# Fitting an antibody to the small subunit of exodeoxyribonuclease 7

How can an antibody grip a helical surface that mixes small hydrophobic side chains with polar ones, beside an acidic loop? Burying carbon is generally favorable, but polar groups stripped of water need new partners. This site, on the exodeoxyribonuclease 7 small subunit from Gammaproteobacteria, posed that problem.

Target sequence: MSDQEEPDFESTLAALEKVVGDLEGGELPLAAQLAAFEQGMSLADQCKKMLKEAQLRVIQLTGTDEAGNE

Starting antibody Fv: VH: QVQLQQSGPGLVKPSQTLSLTCGISGDSVSSTTAAWNWLRQSPSRGLEWLGRTYYRSRWHNDYAVSMKSRITINPDTSRNQFSLQLNSVTPEDTAVYYCARGEGPFKSYFLGYIDVWGRGTLVTVSS VL: QSVLTQPPSASGTPGQRVTISCSGSSSYIGLGIVNWYQQVPGKPPKLLIYYSNNRASGVSDRFSGSKSGTSASLAISGLQSEDEADYYCEAHNVIRNVDVFGGGTKLTVL

The two are predicted to dock like this:
Amino acid sequence: MSDQEEPDFESTLAALEKVVGDLEGGELPLAAQLAAFEQGMSLADQCKKMLKEAQLRVIQLTGTDEAGNE
Amino acid sequence: QVQLQQSGPGLVKPSQTLSLTCGISGDSVSSTTAAWNWLRQSPSRGLEWLGRTYYRSRWHNDYAVSMKSRITINPDTSRNQFSLQLNSVTPEDTAVYYCARGEGPFKSYFLGYIDVWGRGTLVTVSS
Amino acid sequence: QSVLTQPPSASGTPGQRVTISCSGSSSYIGLGIVNWYQQVPGKPPKLLIYYSNNRASGVSDRFSGSKSGTSASLAISGLQSEDEADYYCEAHNVIRNVDVFGGGTKLTVL
């Protein structure tokens, strides 16, 4: 497999959970806390993007909004 | 003052295994705050990270995707060293090889930078 | 063909500001930590910037790093002749726990 493979949702969420766990521990130096927080925000944004893309795909396949709106 | 001393043959024949060793002074290979990396550099391919070994509760290895099938990095706590073995080499593996100390993970989270570098060892793969 | 793309060369005159770019995929730069290294000819690389925008110990505040989207940047203000070197970006992929380096940029001080 190519090293260009995009991460899937589960691996991205697992990475986010690791970052959050280390932040909650409260033992990181300040520079590492700031870097981890910024990386956590990027991972969370990527998770949200993946969920939105999956929702749009479901709408395309079914013709309905799964959240029951409209 | 962490210092790294590399050793190993400078000439390896195609299809054989490249083996290098990196000795550590001023730190321990089993340090829970460090990770021990191998890299290489050539004019055609530039600087490449090959892999690392580090200790957090147990020994861990991470390898570059392109190297996973051929590479092994092992610690040696009794000699305070770590080694590189690269199997089935070709002339494209000719490079200056570096061992290097980097930041280890905190708990399970790895930020990763490399702060101490060895002097480098030229390894030529040629028949 | 590096996963991270840098211009092969850059140049400036003393006192100028020079910027060296590093671009890659979302998996490496977008989600990852970017570090920068300086390599003077004949010597191993030396850590310059870590965690994308922090200077390593002993590094002049003329050096700064930034990251946005899938691109990172090293800026050198007040360019000096001693800054003539090769500069490498590195991205750490937190999902796969692997590192990749850019192809390097040769900086010439004119």

All structures and binding changes described here were predicted by computation, not observed experimentally. Numbering runs sequentially along each chain. Each candidate was built from and compared with the working design, the best so far.

## The heavy-chain loop against the helices

The first candidate combined heavy-chain p.Phe106Pro and p.Asp115Gly, both in CDR-H3, and was predicted to bind more tightly. Phe106 had rested against target Leu28, Pro29 and Ala32, whereas proline only grazed Asp22 and Leu28. Position 115 made no lasting contact either way. Nearby, heavy-chain Phe110 took over target Val19 from heavy-chain Tyr109, suggesting that the loop had settled differently. Neither replacement could be credited alone, and both entered the working design.

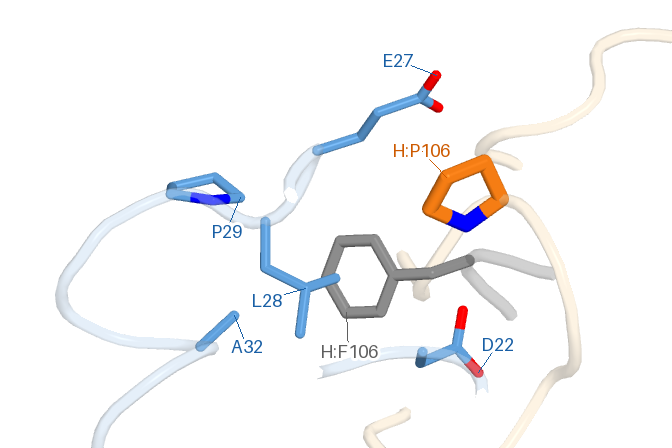
Heavy-chain p.Phe106Pro, with the old side chain gray, the new one orange, and target residues including Asp22, Leu28 and Pro29 blue. Only one of the repeated predictions is pictured each time, with dashes for its possible hydrogen bonds; the description keeps to bonds found in a majority of the models.

## The alanine patch and its neighbors

With light-chain p.Ser26Gln in CDR-L1 and p.Tyr51Arg in CDR-L2, the next candidate scored below the working design. Tyr51 had covered target Ala31, Ala32 and Ala35, but arginine reached only Ala35. A flat ring probably suited these methyl groups better than a flexible, charged chain. Gln26 gained a hydrogen bond to target Gln46, yet the pair was dropped.

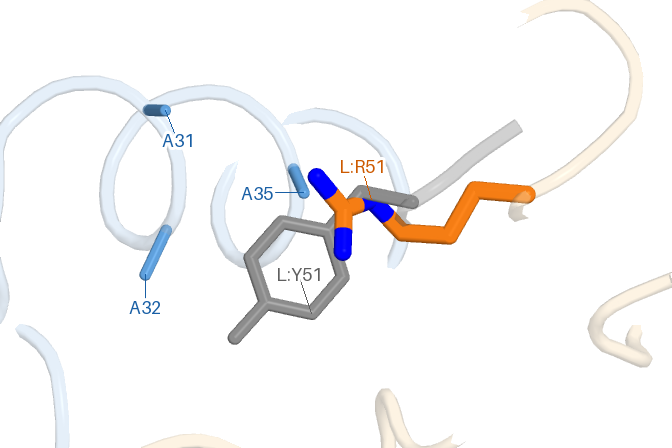
Light-chain p.Tyr51Arg beside target Ala31, Ala32 and Ala35.

Heavy-chain p.Lys107Arg in CDR-H3 with light-chain p.Leu31Ile in CDR-L1 left predicted binding about unchanged and was not kept. Arginine preserved the packing and backbone hydrogen bond to target Asp22, while isoleucine traded target Ser42 for Leu43 and retained Gln46. Both replacements conserved the original chemistry.

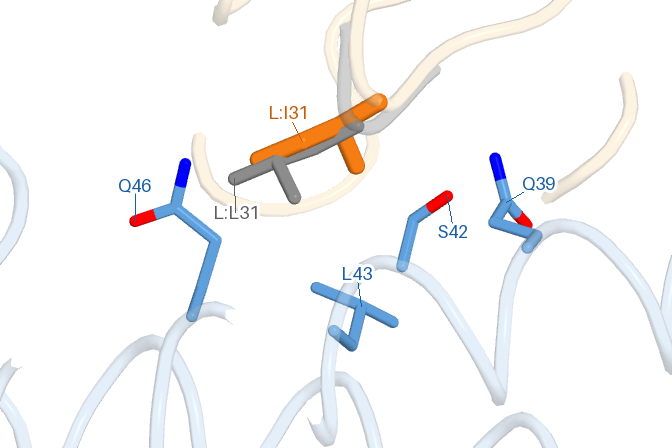
Light-chain p.Leu31Ile among target Gln39, Ser42, Leu43 and Gln46.

## Around the target's amino-terminal loop

Light-chain p.Val94Ala and p.Arg96Pro, in CDR-L3, made a poorer predicted binder and were discarded. Valine had touched target Gln39 and Leu43, but the shorter alanine merely brushed Ala15. Proline lost arginine's salt bridge to target Glu5. The antibody also shifted on the target, so the cost may have extended beyond these local losses.

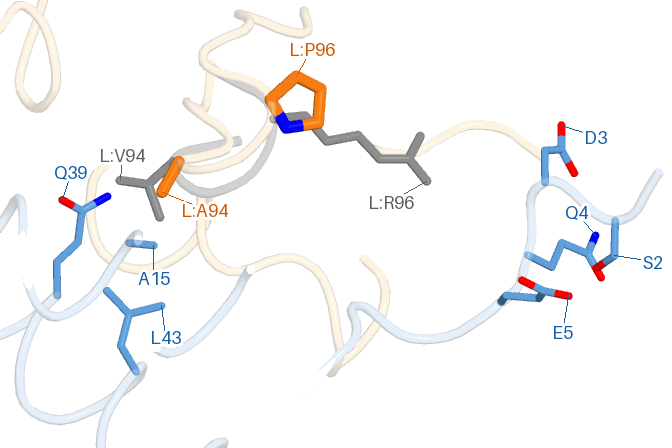
Light-chain p.Val94Ala and p.Arg96Pro with target Glu5, Ala15, Gln39 and Leu43.

A candidate carrying heavy-chain p.Ser57Asp in CDR-H2 and light-chain p.Ser27Val in CDR-L1 was more likely to bind, by the model, and became the working design. Ser27 had skimmed target Glu5 and Pro7, whereas valine settled against Pro7, plausibly a better match for its nonpolar ring. Light-chain Gly32 also gained a backbone hydrogen bond to target Gln39. Position 57 had no stable contact before or after, though an indirect contribution remained possible.

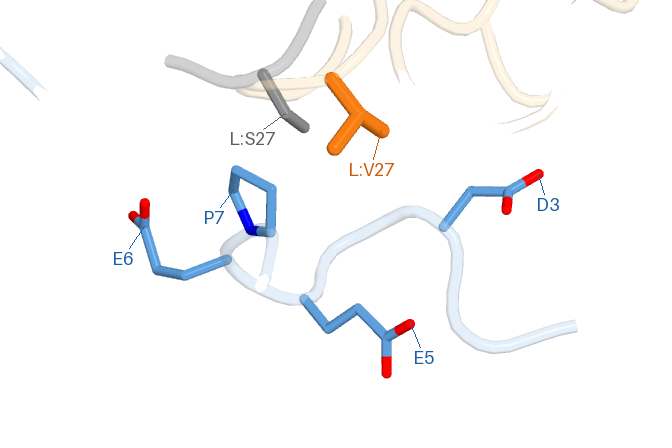
Light-chain p.Ser27Val near target Glu5, Glu6 and Pro7.

Light-chain p.Leu31Tyr and p.Arg96Glu scored about level with the working design and were not adopted. Tyrosine gave up target Ser42, reached Pro7 and hydrogen-bonded to Gln46. Glutamate lost arginine's salt bridge, by then with target Asp3. Either gain and loss cancelled, or neither mattered much.

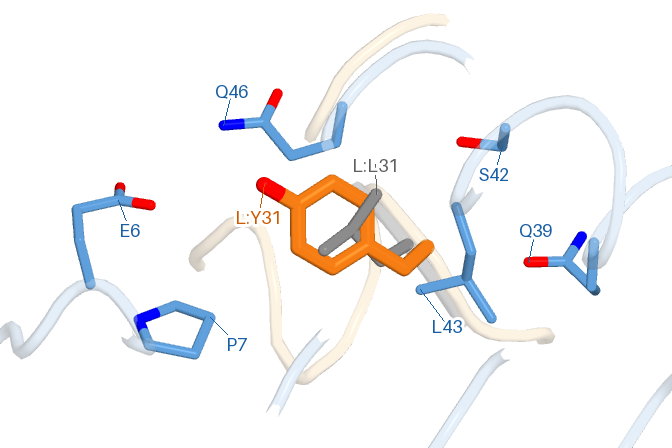
Light-chain p.Leu31Tyr with target Pro7, Ser42, Leu43 and Gln46.

## Across the helical face

After light-chain p.Tyr28Val in CDR-L1 and p.Tyr51Asn, the antibody was predicted to bind far more weakly, and neither was kept. Position 28 only grazed target Asp3 in both forms. Asn51 held target Ala35 but lost Ala31 and Ala32, making the uncovered alanine patch the likelier cause.

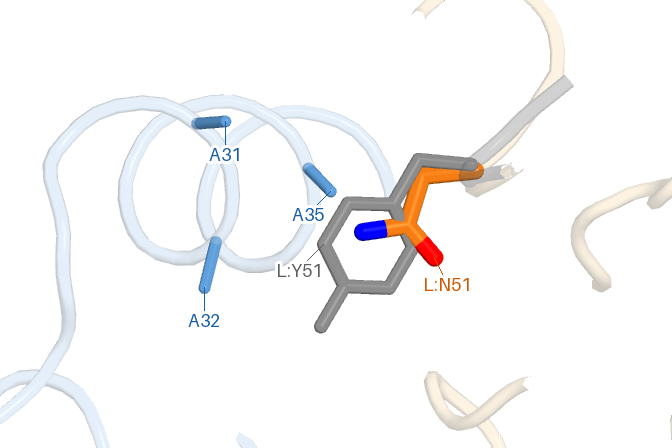
Light-chain p.Tyr51Asn facing target Ala31, Ala32 and Ala35.

Heavy-chain p.Ser108Leu in CDR-H3 with light-chain p.Ser26Asn scored below the working design and was set aside. Ser108 had nestled against target Lys18 and Val19, bonding to Asp22 through both backbone and hydroxyl. Leucine lost the side-chain bond and the Val19 contact. These and other losses apparently outweighed new hydrogen bonds from Asn26 to target Glu6 and Gln46.

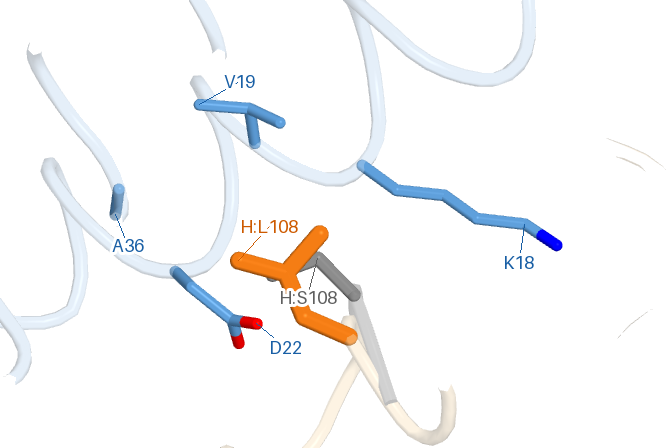
Heavy-chain p.Ser108Leu beside target Lys18, Val19 and Asp22.

Light-chain p.Ser26Trp and p.Tyr28Asn gave a comparable predicted binder, so the working design stood. Unlike serine, tryptophan lay firmly against target Pro7 and hydrogen-bonded to Gln46, while Asn28 had no lasting contact. Light-chain Gly32 and Ile33 let go of target Gln39, perhaps offsetting the gains.

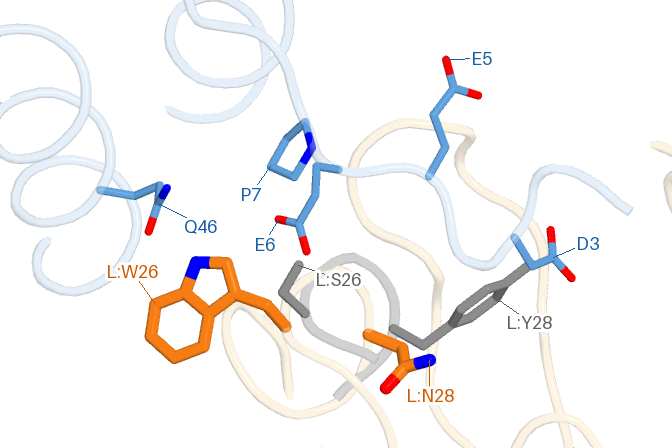
Light-chain p.Ser26Trp and p.Tyr28Asn near target Asp3, Pro7 and Gln46.

For light-chain p.Ile33Leu in CDR-L1 and p.Asn93Ser in CDR-L3, the prediction hardly moved, and neither was carried forward. Leucine met target Gln39 as its isomer had, and serine gave up only a glancing contact with target Asp3.

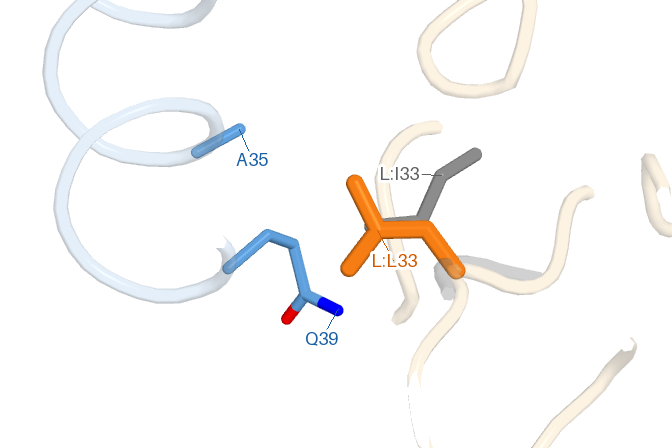
Light-chain p.Ile33Leu with target Ala35 and Gln39.

Heavy-chain p.Ser108Arg and light-chain p.Tyr51Lys made the candidate far less likely to bind, by the model, and were dropped. It could not be placed reliably on the target, leaving its contacts unknown. Long, charged side chains may have fitted poorly where serine had met target Asp22 and tyrosine had covered the alanines.

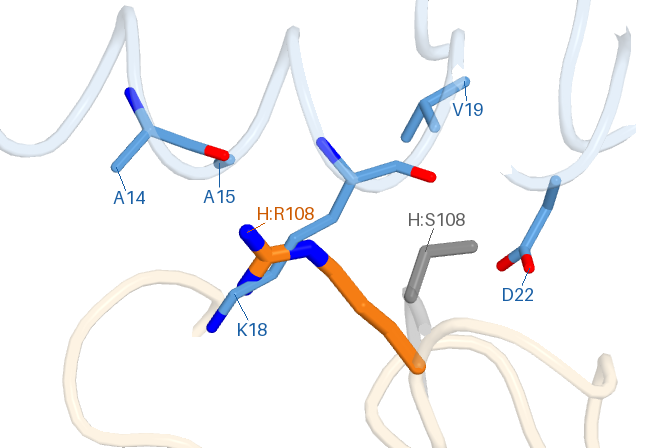
Heavy-chain p.Ser108Arg overlaid on the working design's pose, near target Lys18, Val19 and Asp22.

Pairing heavy-chain p.Phe110Val in CDR-H3 with light-chain p.Tyr51Ser produced a much poorer predicted binder, which was discarded. Phe110 had spanned target Ala15, Val19 and Leu43, but valine reached only Val19. Ser51 scarcely met target Ala35 and left the other alanines. Removing both rings probably cost hydrophobic burial, although their shares could not be separated.

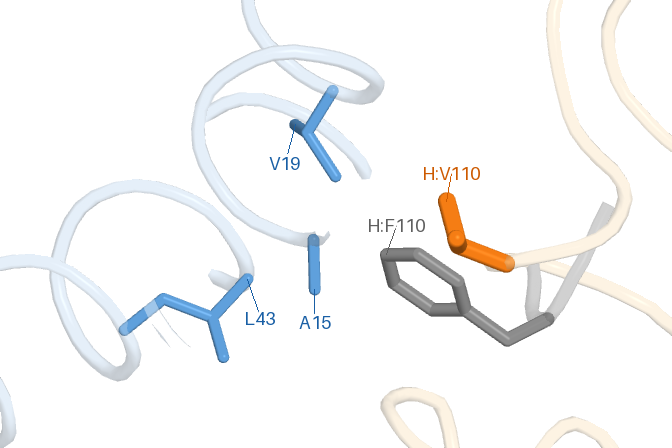
Heavy-chain p.Phe110Val among target Ala15, Val19 and Leu43.

Heavy-chain p.Pro106Arg and p.Ser108Trp scored far below the working design and went no further. No dependable bound arrangement emerged, so contacts could not explain the result. Tryptophan may have crowded serine's place beside target Asp22, and removing proline may have loosened the loop.

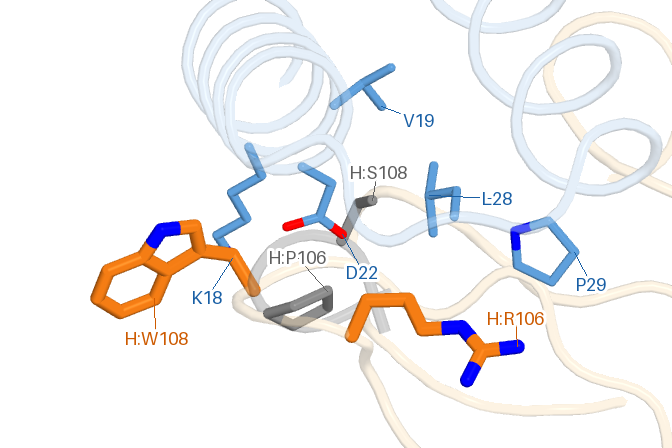
Heavy-chain p.Pro106Arg and p.Ser108Trp overlaid on the working design's pose, near target Lys18, Asp22 and Leu28.

## Near target Gln39 and Leu28

With light-chain p.Ile33Val in CDR-L1 and p.His92Asn in CDR-L3, the candidate was predicted to bind more tightly and became the working design. Valine kept isoleucine's contact with target Gln39, and position 92 had no stable contact in either form. Light-chain Tyr50, in the framework, newly reached target Ala31. Subtle repacking was possible, but contacts at the replaced positions did not explain the gain.

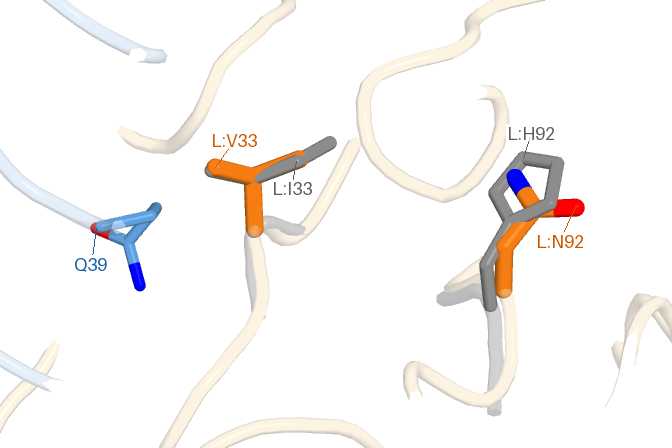
Light-chain p.Ile33Val and p.His92Asn with target Gln39.

Heavy-chain p.Pro105Ile in CDR-H3 and light-chain p.Val27Thr yielded a poorer predicted binder and were not retained. Position 105 still touched target Asp22 and Leu28, and position 27 still met target Pro7. However, heavy-chain Ser108 lost target Val19, and light-chain Tyr50 lost target Ala31. A looser loop or a more polar neighbor for Pro7 might have been responsible.

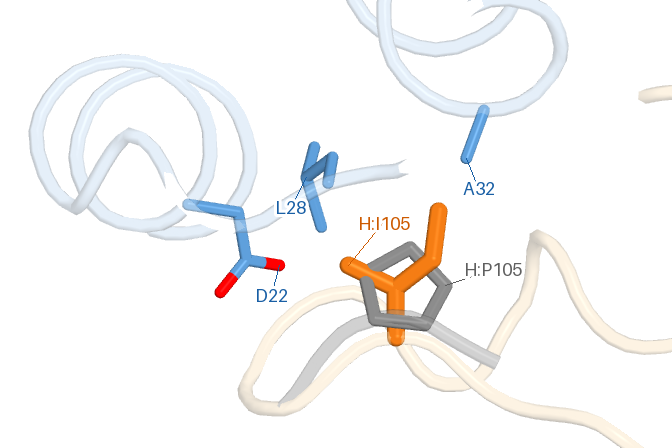
Heavy-chain p.Pro105Ile beside target Asp22, Leu28 and Ala32.

## The interface as a whole

The best design carried heavy-chain p.Ser57Asp, p.Phe106Pro and p.Asp115Gly with light-chain p.Ser27Val, p.Ile33Val and p.His92Asn. It scored far above the start, and its interface was modelled with moderate confidence.

Final sequence: VH: QVQLQQSGPGLVKPSQTLSLTCGISGDSVSSTTAAWNWLRQSPSRGLEWLGRTYYRDRWHNDYAVSMKSRITINPDTSRNQFSLQLNSVTPEDTAVYYCARGEGPPKSYFLGYIGVWGRGTLVTVSS VL: QSVLTQPPSASGTPGQRVTISCSGSSVYIGLGVVNWYQQVPGKPPKLLIYYSNNRASGVSDRFSGSKSGTSASLAISGLQSEDEADYYCEANNVIRNVDVFGGGTKLTVL

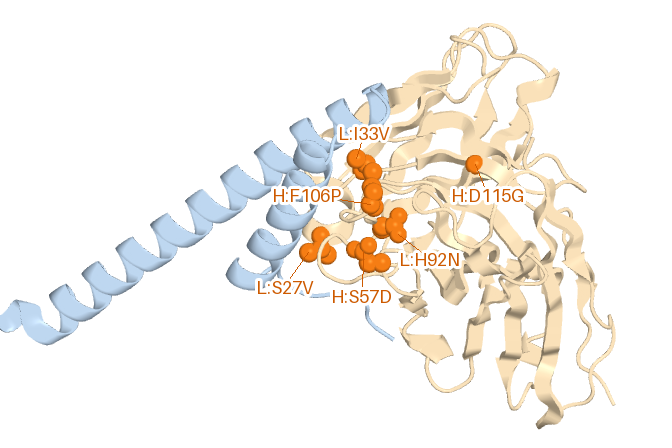
The final complex, with the target pale blue, the antibody pale orange, and side chains that differ from the start as orange spheres.

The predictions favored aromatic cover on the target's hydrophobic patches: light-chain Tyr51 over Ala31, Ala32 and Ala35, and heavy-chain Phe110 across Ala15, Val19 and Leu43. At target Asp22, they favored a small hydrogen-bond donor, heavy-chain Ser108, supported by the Lys107 backbone and Pro105 in the same loop. Target Gln39 was held by the backbones of light-chain Leu31 and Gly32 with Val33 alongside, and target Pro7 by nonpolar light-chain Val27 and Ile95.

Candidates that replaced those two aromatic rings or enlarged heavy-chain Ser108 all fared worse. Added hydrogen bonds to target Gln46 never accompanied an improvement, while the salt bridge from light-chain Arg96 was lost once without a net penalty. Because replacements came in pairs, these preferences remained inferences, but the predictions favored keeping the patches covered and avoiding bulk at heavy-chain position 108.